User: What surface does the binder cover on the target, isopentenyl-diphosphate delta-isomerase from a Flavobacteriales bacterium? The target sequence is MANSEIQVILVDEKDQQIGLLEKMKAHELGVLHRAFSIFLFNDEGQMLIHRRADDKYHSGGLWTNACCSHPFENEKIENAAHRRLKEELGIESELTKAFDFIYKAKLENGLEEHEYDHVLLGNHNGPVYPDLSEVAEWKFADLAWIDQRTTQSPHEFTPWFIIALPKVLSFLKSKQLQQ
The starting minibinder is RERERERERERLWRILSREFIDAPPSVVVDVWYILDNFDNLNEAAEEYKEEGDEESYEFVKKVIEEAKEEGLKIV

Here is the predicted structure of the unmutated complex.
Amino acid sequence: MANSEIQVILVDEKDQQIGLLEKMKAHELGVLHRAFSIFLFNDEGQMLIHRRADDKYHSGGLWTNACCSHPFENEKIENAAHRRLKEELGIESELTKAFDFIYKAKLENGLEEHEYDHVLLGNHNGPVYPDLSEVAEWKFADLAWIDQRTTQSPHEFTPWFIIALPKVLSFLKSKQLQQ
Amino acid sequence: RERERERERERLWRILSREFIDAPPSVVVDVWYILDNFDNLNEAAEEYKEEGDEESYEFVKKVIEEAKEEGLKIV
């Protein structure tokens, strides 16, 4: 389908599909739609973050987790996550669903994110091979550095990263205690 | 002076981070607005209420209460 990657799946608060809408229109109206976020870590426990390309539709130049995107119509979240990870960062990783949550975030120019966000975790060591039209730069960063930087300069990061980060860190800590 | 405001902002961010963990999905707060306007957090909260966003209002009120309990000066 020629326009499938610009449409998002509209959902209710239980992640049940209720429609489709063009991605840009969904952000203009602030309507709830399905999404996913990928957080990757290396064996040293550093998080892979990337700075969005400066000319992205919104939030250009801001740091964020490894990958955030949307499934195509009729695409399973796992398949969408693997597809986008390869497209955006040129890598493959085994991904495990951690949790999901709904969030809203005001963006620039009157736009709004409103997402049912599926959070996936994975491991990756070594370089990435980014699509430079989407990714300006990338690095593995220490969690202490991320904590310090997000605390001192939250405007350098995407709103969804700022919102999701404490949830991800809390999830990881609870997994440590269970082990 | 500027360092003290930065430290106050950092303390507020840690409270926000803690509260986001269990926040309801309908809470929609502009983190940057709150952090940049921590001298006027009560006014920021009232803006959510005036917009009819009671859940975000309640969230910010809770952050204000915790900030006061931790000794931050809220204006």

Advisor: A patch of helices and loops beside some strands. Every structure and binding verdict here comes from computation, not experiment.

User: The start has no reliable pose, so no known contacts. Does W13F/S17L/E19R/N37Y, in its first two helices, improve or worsen predicted binding?

Advisor: It worsens it in the prediction. There is still no reliable pose to explain why, and the start remains the current lead.

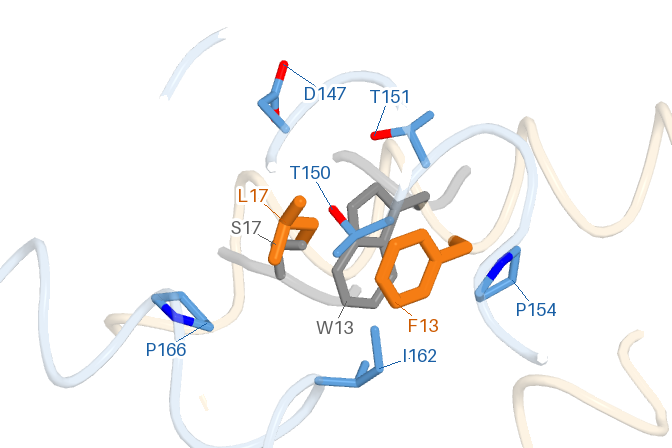
W13F/S17L near target Thr150 and Ile162, with old side chains gray, new ones orange and target residues blue. These views use one predicted model apiece and draw its polar contacts as dashes; the text goes by what most predictions agree on, which may be fewer bonds.

User: Again from the start, does W13S/S17F/W32Y/D53N sacrifice predicted strength?

Advisor: No, predicted strength improves, making this the current lead. Ser13 rests on target Thr151, and Phe17 on Thr150, Thr151, Ile162 and Pro166. Tyr32 lies against target His155 and Pro159, hydrogen-bonding to Phe157's backbone, while loop residue Asn53 makes no lasting contact. The two rings plausibly anchor the binder, though no substitution is isolated.

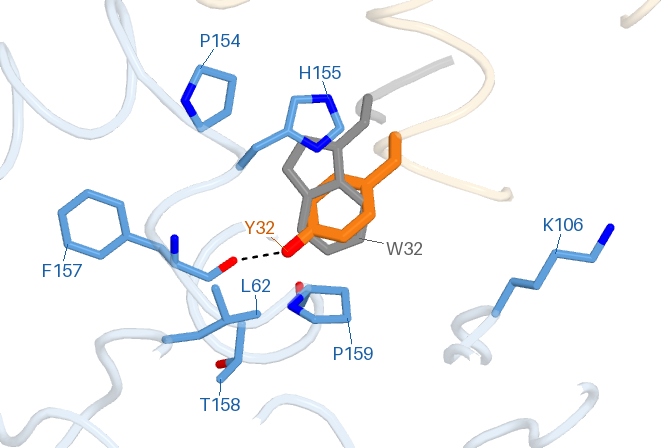
W32Y beside target His155, Phe157 and Pro159.

User: Binder Ser13 touches target Thr151, Val29 grazes Lys104, and Glu51 has no steady partner. I need predicted binding at least matching the current lead. Does S13F/V29D/E51K clear that bar?

Advisor: No, it is predicted to fall far short, with no dependable pose. Phe13 may crowd the interface, but the other substitutions could be responsible.

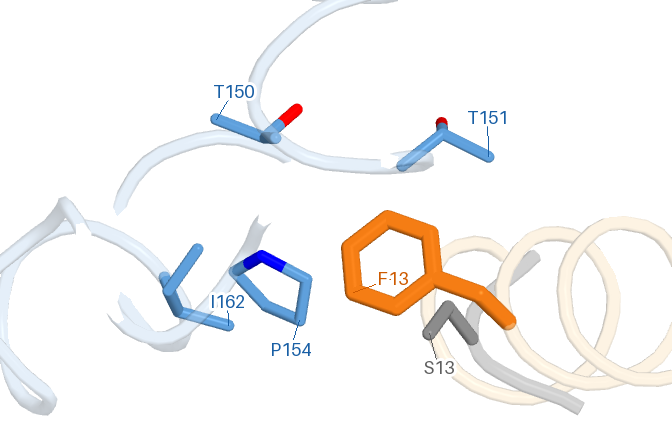
S13F near target Thr150 and Thr151.

User: Binder Phe17 sits against target Ile162 and its neighbors, Pro25 touches Ile102, Asp36 hydrogen-bonds to His155, and Ser56 makes no lasting contact. What is predicted for F17L/P25S/D36V/S56M?

Advisor: Much worse binding, and no trustworthy pose. Three contacting residues change together, so their effects are inseparable.

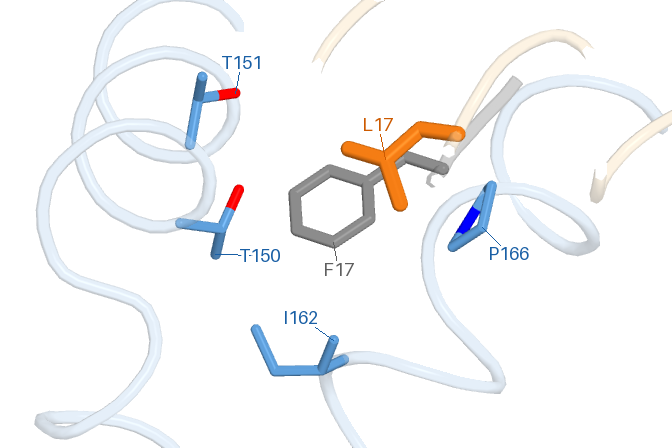
F17L near target Ile162 and Pro166.

User: Binder Glu10 touches target Gln152, Phe20 meets Ile163 and bonds through its backbone to Lys167, and Ala23 brushes Lys167. Does E10R/F20E/A23T cost predicted strength?

Advisor: Yes, modelled strength drops sharply and the pose becomes uncertain. A charge beside greasy Ile163 may contribute.

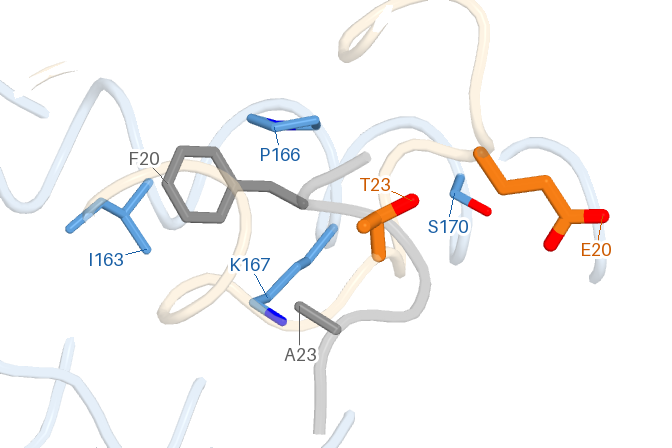
F20E/A23T on the earlier pose, near target Ile163 and Lys167.

User: Binder Asp30 rests against target Lys106. Does D30E alone keep pace with the current lead?

Advisor: No, predicted binding falls far behind, without a reliable pose. Glutamate keeps the charge and is only slightly longer, so the contacts don't explain this.

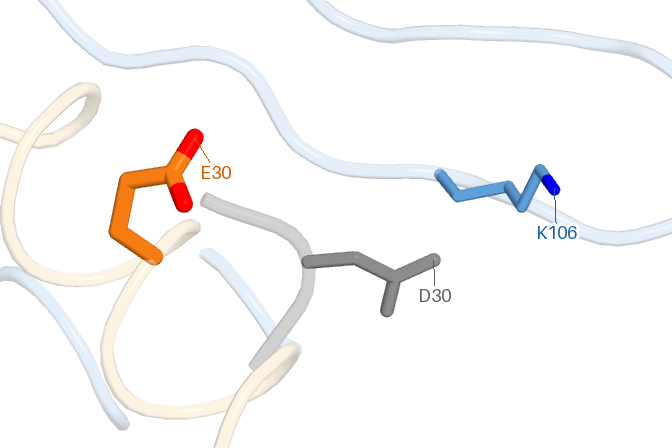
D30E on the earlier pose, beside target Lys106.

User: Binder Phe20 and Ala23 adjoin target Lys167, while Val29 and Asp30 adjoin Lys104 and Lys106. Does F20P/A23K/V29N/D30W help or hurt?

Advisor: It hurts predicted binding badly, leaving no credible pose. Proline may distort the first helix, and Lys23 could repel target Lys167.

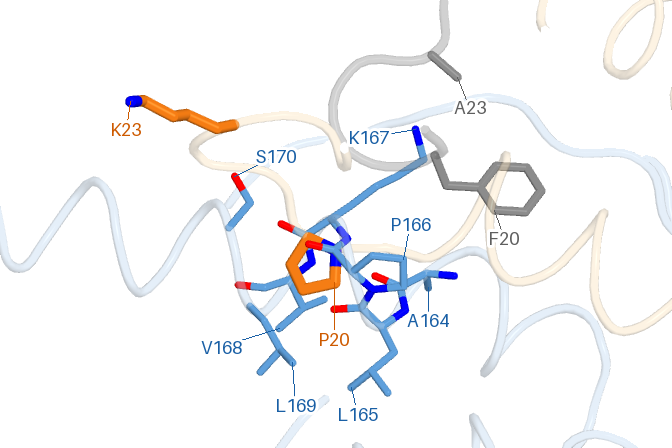
F20P/A23K on the earlier pose, near target Pro166 and Lys167.

User: Binder Phe20 touches target Ile163, and Val31 touches both Ile162 and Ile163. Is strength sacrificed with F20Y/V31W?

Advisor: Yes, the predicted loss is large, and the pose is unresolved. Tryptophan may be too bulky for valine's space.

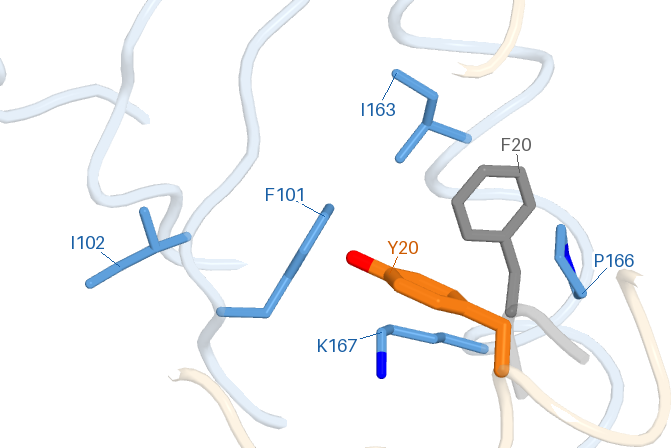
F20Y near target Ile102 and Ile163.

User: In the second helix, binder Val28 leans on target Lys104, which Val29 only grazes. Does V28T/V29S meet the bar?

Advisor: Yes, it far surpasses it in the prediction and becomes the current lead. Thr28 hydrogen-bonds to target Lys104's backbone and touches Ile163. Ser29 pairs backbone to backbone with Lys104 and hydrogen-bonds to Glu112. Small hydroxyl-bearing residues probably suit this strand's exposed polar groups better than valines do. The binder's first helix also gains hydrogen bonds but loses some packing.

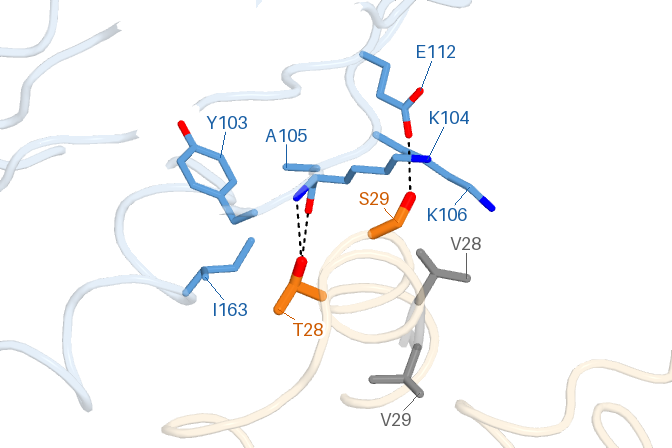
V28T/V29S beside target Lys104 and Glu112, with the old binder laid onto the new pose.

User: Binder Phe38, in a loop, has no steady target contact. Does F38L improve or worsen things?

Advisor: It improves predicted binding and is carried forward. Leu38 has no steady contact either, but binder Phe17 regains target Ile162, suggesting an indirect effect.

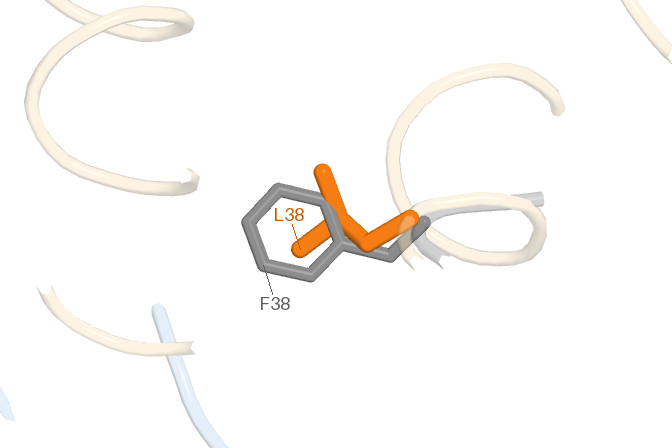
F38L, with no target residue close enough to draw.

User: Binder Asp30 now forms a salt bridge with target Lys106, while Ile64 and Lys73 lack steady contacts. Does D30E/I64L/K73S give up strength?

Advisor: No, predicted strength is about the same, and the current lead stays. Glu30 keeps the bridge, and the other two still lack partners. D30E's earlier cost therefore seems to depend on the surrounding design.

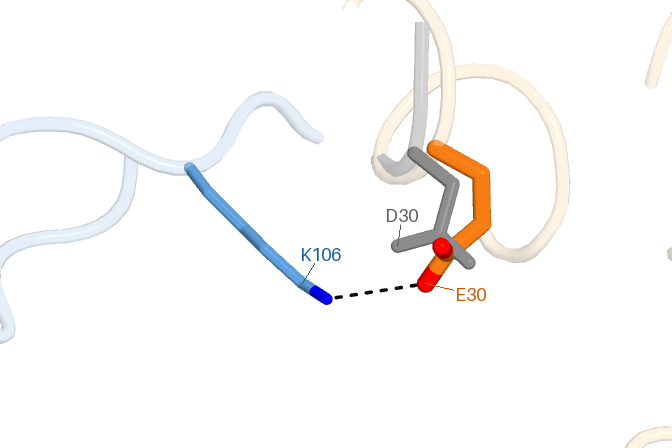
D30E beside target Lys106.

User: Binder Ser29 bonds to target Lys104 and Glu112, and Tyr32 engages His155, Phe157 and Pro159. Does S29E/Y32V hold level with the current lead?

Advisor: No, it is predicted to fall well short. Glu29 adds a backbone bond to target Lys106 but brings negative charge near Glu112. Val32 retains only Pro159. Repulsion and the lost tyrosine contacts probably both matter.

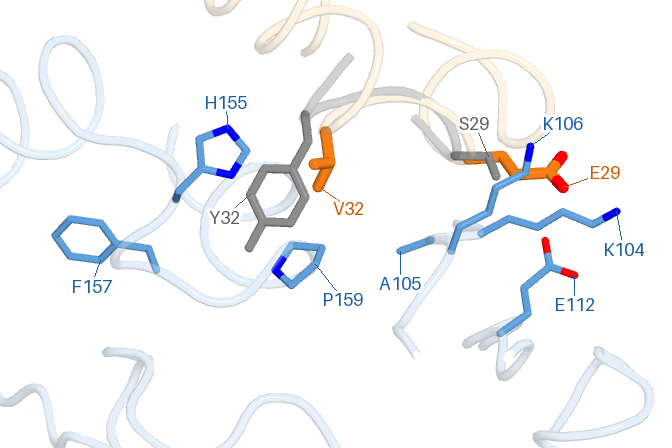
S29E/Y32V near target Glu112, His155 and Pro159.

User: Binder Phe20 now lacks a steady contact, Ile21 meets target Pro166 and Lys167, and Pro25 lies across Ile102, Tyr103 and Lys104. Is F20R/I21V/P25A better or worse?

Advisor: Far worse, by prediction. The pose shifts, Arg20 just brushes target Pro166, and Val21 and Ala25 lose hold. Binder Thr28 also loses its bond to Lys104. Proline's ring may have seated the second helix on the strand.

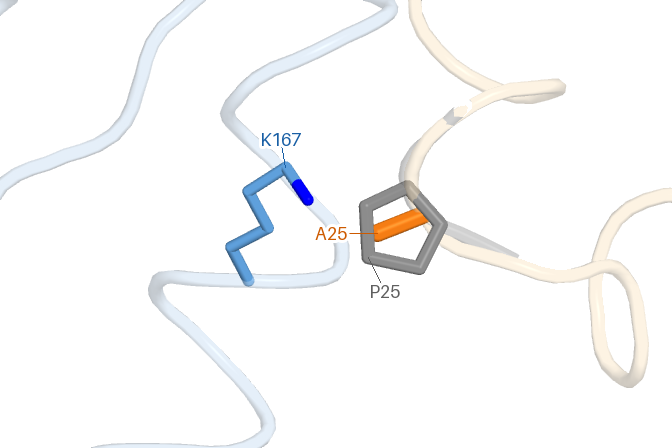
P25A with target Lys167, the old binder laid onto the new pose.

User: Binder Phe17 covers target Thr150, Ile162 and Pro166, and Asp36 hydrogen-bonds to His155. Does F17W/D36I sacrifice strength?

Advisor: Yes, a great deal of predicted strength. Trp17 keeps target Ile162 and Pro166 but loses Thr150, and Ile36, whose side chain cannot hydrogen-bond, loses His155. Either could account for the drop.

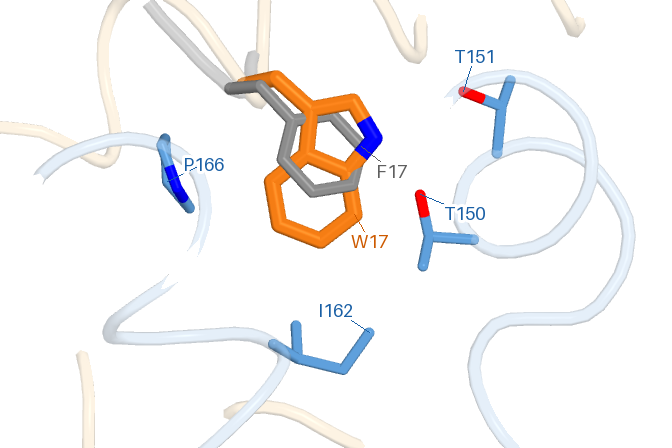
F17W near target Thr150, Ile162 and Pro166.

User: Binder Phe17 and Ile21 share target Pro166, while Phe20 has no steady partner. Does F17Y/F20L/I21V clear the bar?

Advisor: Yes, it is predicted to surpass it, becoming the current lead. Tyr17 keeps its packing and adds a hydrogen bond to target Thr150's backbone. Leu20 reaches Pro166, and Val21 touches Pro166 and Ser170 while keeping its backbone bond to Lys167. These gains apparently outweigh losses such as binder Ser13's contact with Thr151. Val21 also appeared in a much poorer design, so its own contribution is unclear.

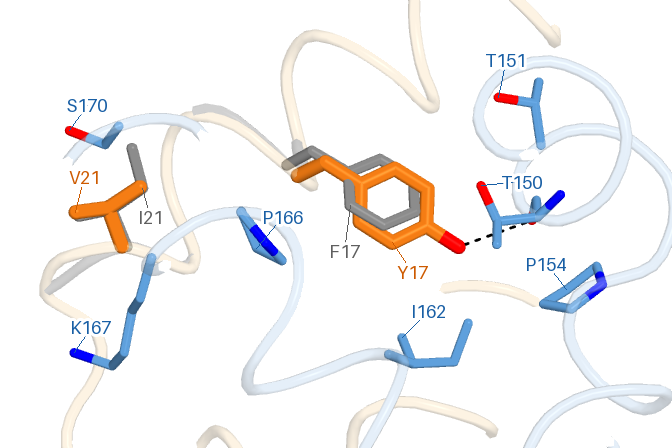
F17Y/I21V near target Thr150, Pro166 and Ser170.

User: Binder Glu10 hydrogen-bonds to target Gln152, Arg14 forms a salt bridge with Asp147, and Tyr32 and Asp36 both touch His155. Which way does E10V/R14K/Y32D/D36S move predicted binding?

Advisor: Steeply down in the prediction, with no dependable pose. Removing several hydrogen-bonding side chains, including the tyrosine, is the likely cause.

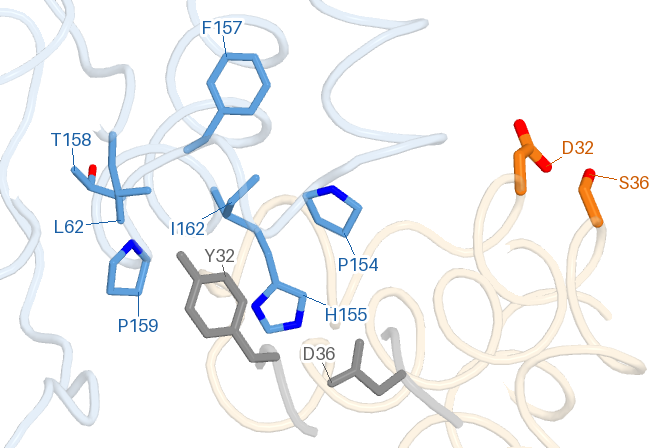
Y32D/D36S on the earlier pose, near target His155 and Pro159.

User: Binder Arg14 pairs with target Asp147. Does R14K alone cost strength?

Advisor: No, predicted strength is essentially preserved, and the current lead stays. Lys14 keeps the salt bridge, suggesting either positive side chain serves.

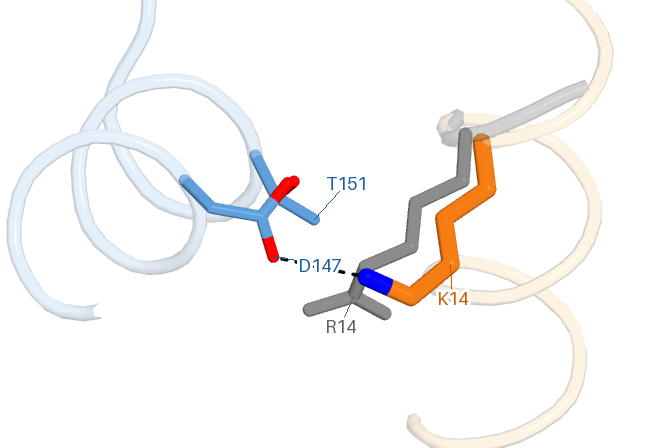
R14K beside target Asp147.

User: Which design is best overall?

Advisor: The one produced by F17Y/F20L/I21V, which has a confident modelled interface and far better predicted binding than the start: RERERERERERLSRILYRELVDAPPSVTSDVYYILDNLDNLNEAAEEYKEEGNEESYEFVKKVIEEAKEEGLKIV

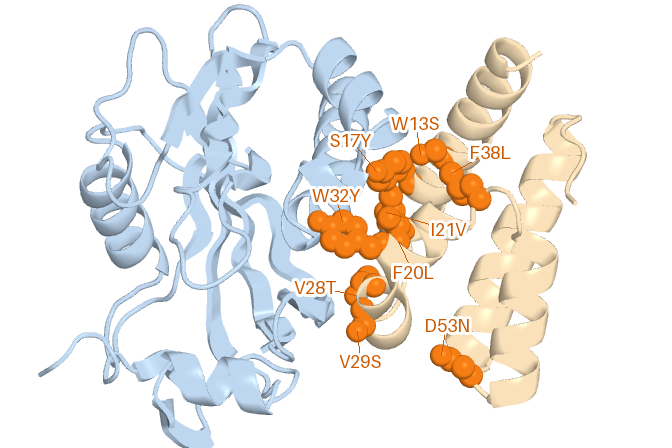
The final complex, target pale blue and binder pale orange, with side chains changed from the start as orange spheres.

User: What does this target want from a binder?

Advisor: The predictions favor two helices combining nonpolar packing with hydrogen bonds to the target's backbone. On the first, that means Tyr17 against target Thr150, Ile162 and Pro166, medium-sized nonpolar residues at 20 and 21 over Pro166, a positive charge at 14 for Asp147, and Glu10 for Gln152.

On the second, they favor Pro25, Thr28 and Ser29 along the strand around target Lys104, an acid at 30 for Lys106, and compact Val31 against Ile163. Tyr32 and Asp36 meet His155, and Leu35 rests on Pro154. Away from the interface, leucine is preferred to phenylalanine at 38.

They disfavor bulk at binder positions 13 and 31, an acid at 29, charge or proline at 20, and replacing Pro25, Tyr32 or Asp36. Those warnings come from combined substitutions, so each is tentative.